Engineer: How does a small protein grip an exposed strand edge, where backbone groups need hydrogen-bond partners and greasy side chains lie among charged ones? That is the problem on desulfoferrodoxin from Lachnospiraceae.

The target sequence: MEFYKCGSCQSIALEVIAGEDACEKSFGKLDSNCVEASNEKHLPAVERDGDTITVTVGSVEHPMLEEHYIMFIYLETCCGGILKKLKPNDAPKAVFQVPKGETPKAVYEYCNIHGLWKTEIA

The starting minibinder: GIRNYFVLIEFDENGLPIASITYEDGEKIKDNIKPNSKYRYKVERLIVEGDTILIKILGRVKSFKEAKRILDEAVEEYKNQ

Co-folded model of the target and the binder:
Amino acid sequence: MEFYKCGSCQSIALEVIAGEDACEKSFGKLDSNCVEASNEKHLPAVERDGDTITVTVGSVEHPMLEEHYIMFIYLETCCGGILKKLKPNDAPKAVFQVPKGETPKAVYEYCNIHGLWKTEIA
Amino acid sequence: GIRNYFVLIEFDENGLPIASITYEDGEKIKDNIKPNSKYRYKVERLIVEGDTILIKILGRVKSFKEAKRILDEAVEEYKNQ
Repeated sequence: MEFYKCGSCQSIALEVIAGEDACEKSFGKLDSNCVEASNEKHLPAVERDGDTITVTVGSVEHPMLEEHYIMFIYLETCCGGILKKLKPNDAPKAVFQVPKGETPKAVYEYCNIHGLWKTEIA
Repeated sequence: GIRNYFVLIEFDENGLPIASITYEDGEKIKDNIKPNSKYRYKVERLIVEGDTILIKILGRVKSFKEAKRILDEAVEEYKNQ
């Protein structure tokens, strides 16, 4: 799974999803874990219980303010993924049910200030 | 900047995405693109339910024609529900 950021509107795309005509926006690929910021607040903390994956961002709770918040949490599997959108004042948390027959691979989160962060799932 | 992927996205009447085709060889070297990948096109079904997006990979193919066929089947199945 690849994530992209719009340079003008700060939108994040899961791959290039927007295909509208006359779009002048450019999208730059995001690299995970490359922005200097607190690892404790940004690296997703992952707990597994059977087919349930609970993600908190991070081991120290990240702010969820209008100007500074986690915009989404994403579970990547062998066969697709599940994206949970978050808003200011939501808990920086997501609970995923792994689809039958799929193997979880990684969790991502995106902070509107500090970028994309990834934790691998063994 | 420049576009790094060719993307085809089919939307429903409400503007929600149904399925998409992405070019997996990405934004690497545009002028020196070699088809080194076993697959060039990834077709995905997108299911939006509130604040959650479920993504299912439908196939990876070398031909846009085949990718389009897979996408069209997914769109038709959605519209016939």

Analyst: All structures and binding effects here come from a prediction model, not from laboratory measurement. The binder's fifth strand pairs with the target's edge from C79 to K85, while its first strand rests on target V16 and I17. Each variant is compared with the parent, the best design so far.

Engineer: Take I57H, on the binder's fifth strand.

Analyst: It scores below the parent. I57 forms a backbone hydrogen bond with target C79 and lies against C79 and G80. With histidine there is no reliable docking, so a polar ring may suit that spot less well than an aliphatic side chain.

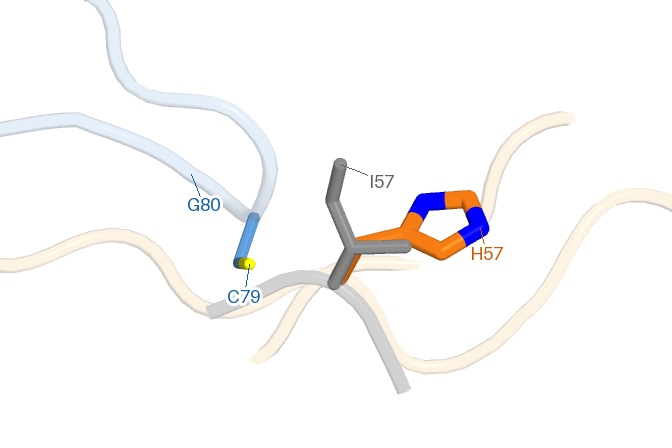
I57H beside target C79 and G80, with the old side chain gray, the new one orange and target residues blue. In every panel, a dashed line is a polar contact in that particular model; the description keeps to bonds found in a majority of the models.

Engineer: What about I55Q with K56Y, on the same strand?

Analyst: Predicted affinity decreases sharply, and the placement becomes uncertain. Binder I55 touches target Y74 and G81, bonding to the G81 backbone, while K56 forms a salt bridge with target E102. The variant gives up both a hydrophobic side chain and a charge, and either could matter.

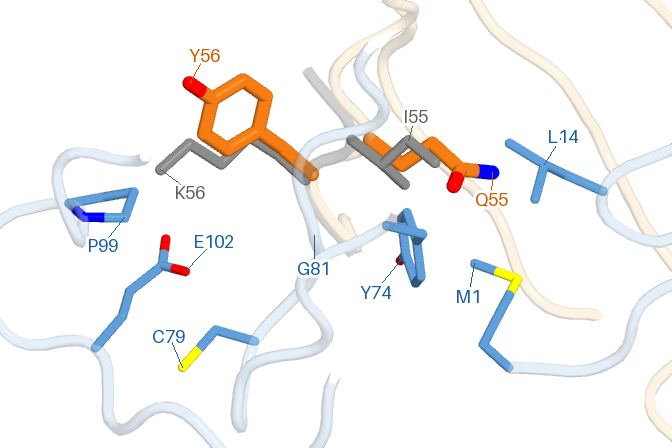
I55Q and K56Y laid onto the parent's pose, near target Y74, G81 and E102.

Engineer: And I53D with I57Q?

Analyst: That pair is expected to hurt badly. Binder I53 meets target L83 through both backbone bonding and packing, as I57 meets C79. No dependable pose remains, perhaps because polar groups are costly to bury along the paired strands.

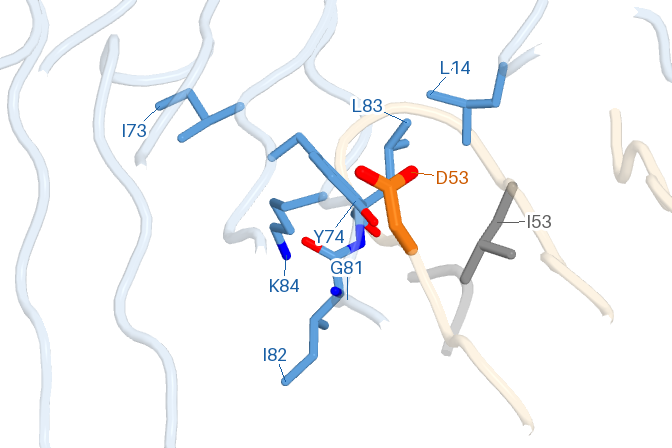
I53D laid onto the parent's pose, near target I82, L83 and K84.

Engineer: How does E27A, on the third strand, fare?

Analyst: It scores level with the parent. Binder E27 only grazes target K29, and alanine has no lasting contact. The binder moves, bringing its F6 against target E15 and V16, without net benefit.

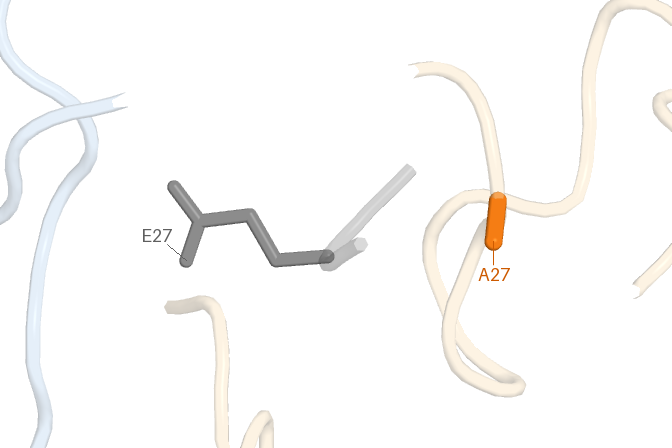
E27A, with the parent laid onto the new pose and no target residue close enough to draw.

Engineer: What does I2D do, in the N-terminal loop?

Analyst: Predicted affinity is essentially unchanged. Binder I2 merely brushes target F27, and aspartate makes no stable contact. The pose moves, but there seems to be little here to lose.

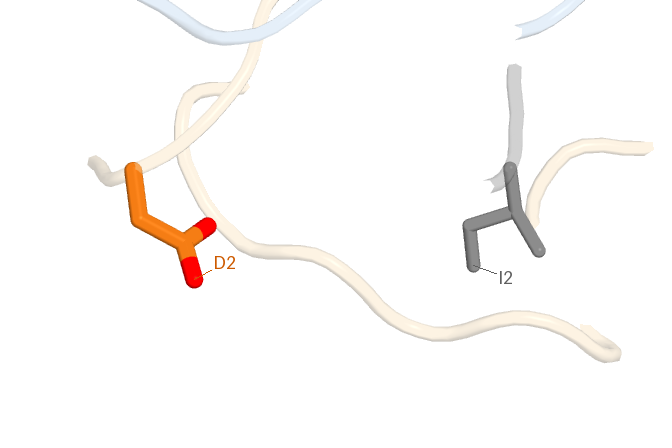
I2D, with the parent laid onto the new pose and no target residue within drawing range.

Engineer: Consider F11K, on the first strand.

Analyst: It scores above the parent and replaces it. The phenylalanine skims target I17, whereas lysine skims G19 and E20. In the new pose, binder L46 reaches target V16, while binder I9 and I53 lose their packing on I17 and L83. A positive charge may suit this acidic neighborhood, though such faint contacts do not establish that.

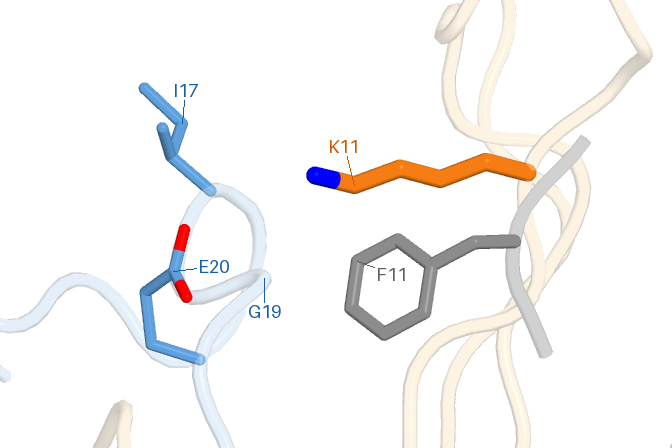
F11K near target I17, G19 and E20.

Engineer: With K11 in place, what about F6H and T52W?

Analyst: The variant scores about even. Binder F6 lies on target E15, V16 and A18; histidine adds I17 and hydrogen-bonds to the backbone of E15 through I17. Tryptophan turns a glancing contact into packing on target I82, K84 and F96. However, the shifted binder loses Y5's contact with target Y4 and brings its E24 near the like-charged target E15, which may offset the gains.

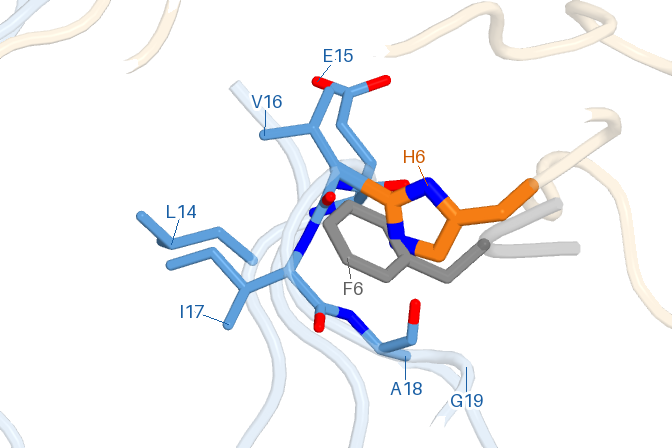
F6H alongside target E15, V16, I17 and A18.

Engineer: Suppose the fifth strand takes I53K and L54F.

Analyst: This scores far below the parent, with no trustworthy pose. Binder I53 now rests on target I17 while bonding to the L83 backbone, and L54 rests on I82. Charge in a greasy site or a bulkier ring could each disturb the pairing.

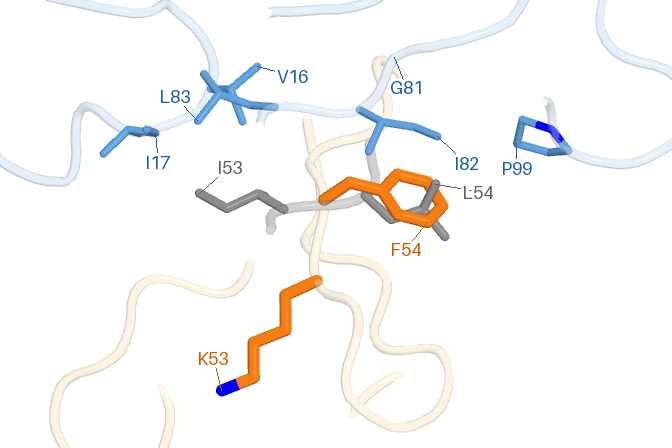
I53K and L54F laid onto the parent's pose, near target I17, I82 and L83.

Engineer: How about Y5L with L46Y, on the first and fourth strands?

Analyst: Together they are expected to help, and both pass into the parent. Leucine keeps position 5 against target Y4, while Y46 gives up the contact with target V16. As the pose adjusts, binder I53 regains packing on target L83 and binder T22 leaves E15. That repacking may contribute, but neither edit can be credited alone.

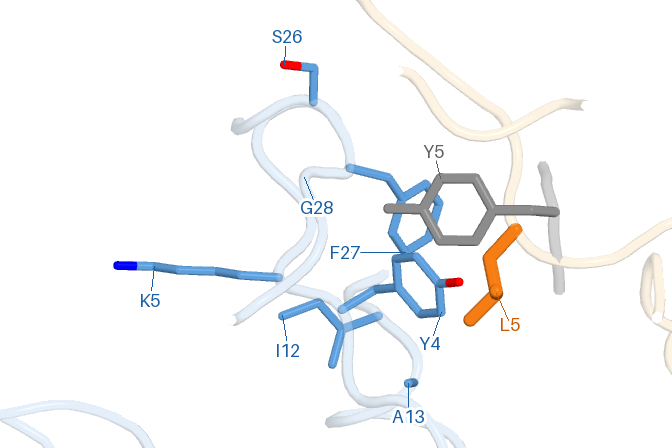
Y5L near target Y4 and F27.

Engineer: What happens with I53E alone?

Analyst: Predicted affinity decreases steeply, and no convincing complex forms. Binder I53 sits against target I17 and L83, beside its backbone bond to L83. This single edit suggests that the hydrophobic site rejects charge, consistent with the paired variants carrying aspartate or lysine there.

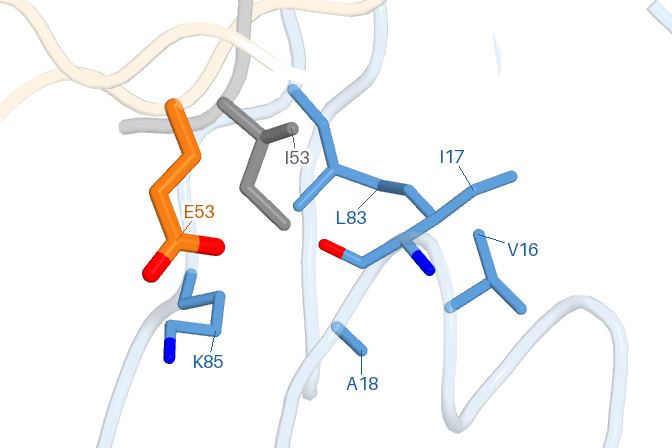
I53E laid onto the parent's pose, near target I17 and L83.

Engineer: And D51L with K56N?

Analyst: They are expected to hurt greatly. Binder D51, in the loop before the fifth strand, touches target K84, bonds to the K85 backbone and forms a salt bridge with K87. K56 pairs with target E102. Removing both charges may explain why the binder finds no secure position.

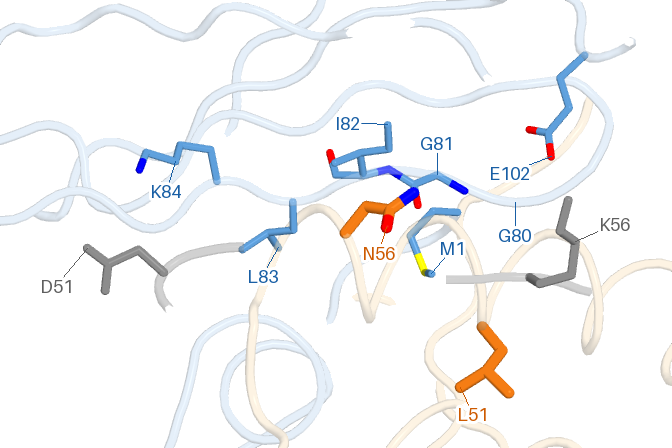
D51L and K56N laid onto the parent's pose, near target K84 and E102.

Engineer: What comes of F6K with I57F?

Analyst: The variant falls far below the parent in score. Binder position 6 loses its hold on target V16, while F57 keeps the backbone bond to C79 and the packing on C79 and G80. The lost hydrophobic contact or the larger ring could be responsible for the shifted, poorer fit.

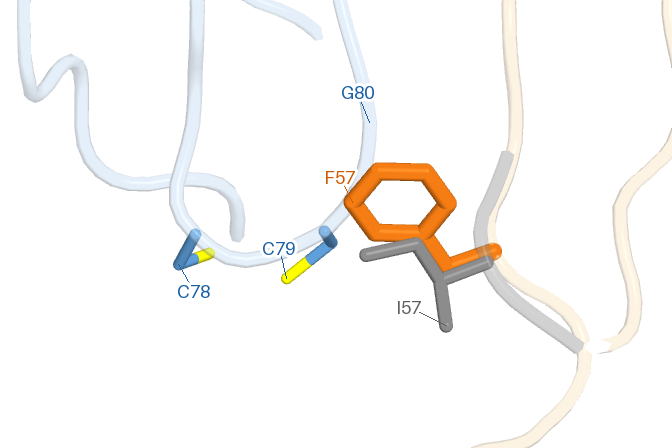
I57F beside target C78, C79 and G80.

Engineer: Take I2V with L5D.

Analyst: Predicted affinity holds roughly steady. Binder position 2 trades a faint touch on target S26 for packing on K29, while D5 only grazes target Y4, where leucine packs. The pose shifts and binder T22 hydrogen-bonds to target E15, so small gains and losses may cancel.

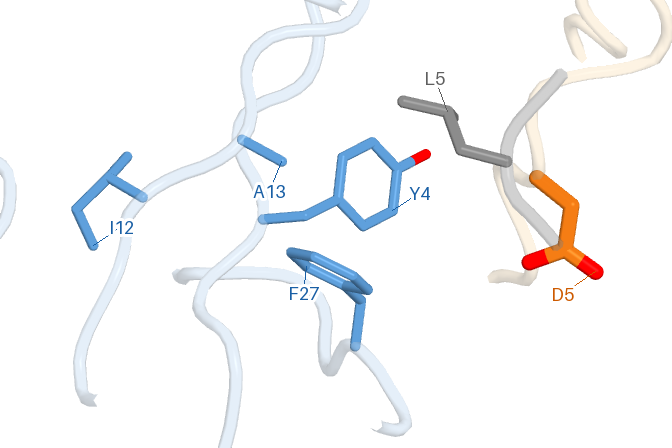
L5D near target Y4 and F27.

Engineer: And F6Y with I9V, both on the first strand?

Analyst: They are expected to make little difference. Binder Y6 extends phenylalanine's contact with target V16 to E15 and A18, and hydrogen-bonds to the E15 and V16 backbone. The shorter V9 nearly loses V16. As with histidine, extra bonds at position 6 come without an overall gain.

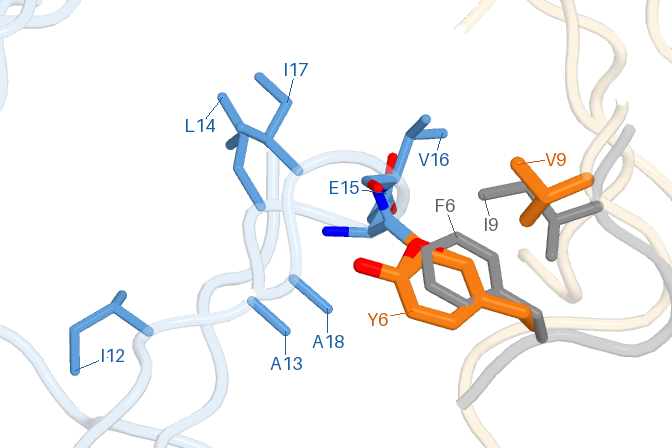
F6Y and I9V alongside target E15, V16, I17 and A18.

Engineer: What about N14D, in a binder loop, with Y46L?

Analyst: Predicted affinity increases greatly, making this the parent. The restored L46 lies against target V16 and I17, where tyrosine has no lasting contact. Position 14 has no stable target contact before or after, but the pose changes: neighboring binder G15 forms a backbone hydrogen bond to target Y4, and binder L16 and P17 settle against that tyrosine. Binder F6 leaves V16. The new packing plausibly explains the gain, though the two edits' shares are unknown.

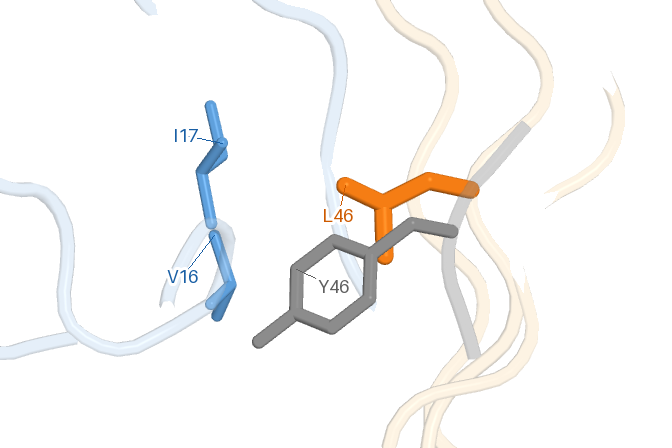
Y46L beside target V16 and I17.

Engineer: How do D51N and I57H fare on that parent?

Analyst: They score far below it. Binder N51 keeps the backbone bond to target K85 and adds another hydrogen bond there, but loses the K87 salt bridge and K84 packing. H57 retains target C79 but leaves G80. The shift also breaks a salt bridge between binder K11 and target E15, and takes binder G15 and L16 off target Y4.

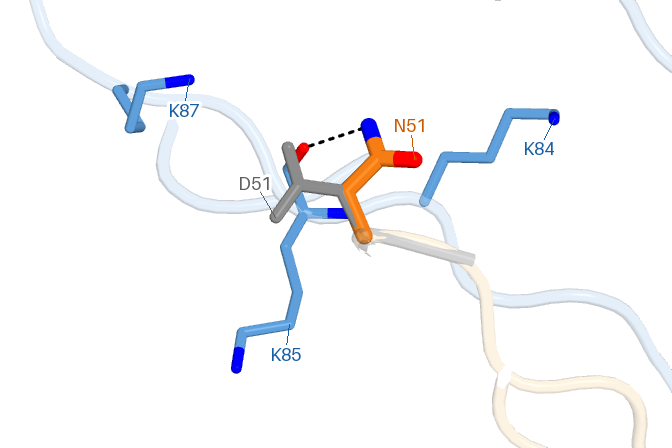
D51N near target K84, K85 and K87.

Engineer: And D51N by itself?

Analyst: Even alone, it is expected to hurt severely. Hydrogen bonding to the target K85 backbone persists, but the K87 salt bridge and packing on K84 and K85 disappear. Binder T52 picks up K84 without compensating. Asparagine is nearly aspartate's size, so the negative charge is probably what this lysine-rich patch favors.

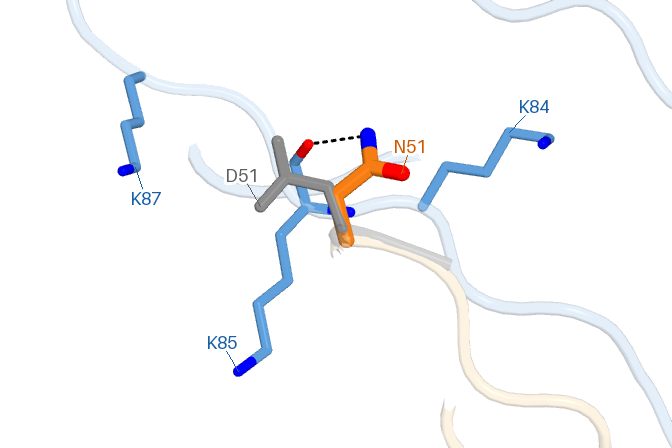
D51N among target K84, K85 and K87.

Engineer: Which design comes out best overall?

Analyst: The one carrying Y5L, F11K and N14D, with leucine back at position 46. It scores far above the start, and its interface is predicted with confidence.

Its sequence: GIRNLFVLIEKDEDGLPIASITYEDGEKIKDNIKPNSKYRYKVERLIVEGDTILIKILGRVKSFKEAKRILDEAVEEYKNQ

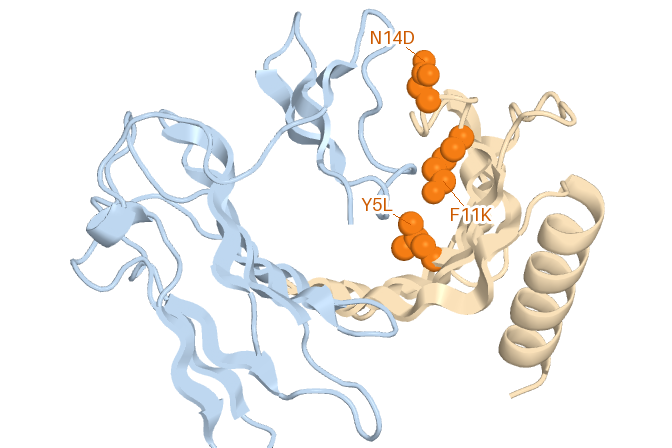
The whole final complex, target pale blue and binder pale orange, with side chains that differ from the start as orange spheres.

Engineer: So what does this target want from a binder?

Analyst: The predictions favor a binder strand whose positions 51, 53, 55 and 57 pair with the backbone of target K85, L83, G81 and C79. They favor aliphatic side chains from 53 to 55 and at 57, with single-edit evidence at 53 and 57. Binder D51 supplies a negative charge for target K87, and K56 a positive one for E102, although K56 changes only alongside other edits.

Beside that strand, the best model covers target V16 and I17 with binder L46, supported by I9 on V16. It pairs binder K11 with target E15 and sets the G15 to P17 loop against target Y4. Binder positions 2 and 27 look tolerant. The predictions argue against charge at 53, histidine at 57, neutralizing D51, and assuming that more contacts mean a better design.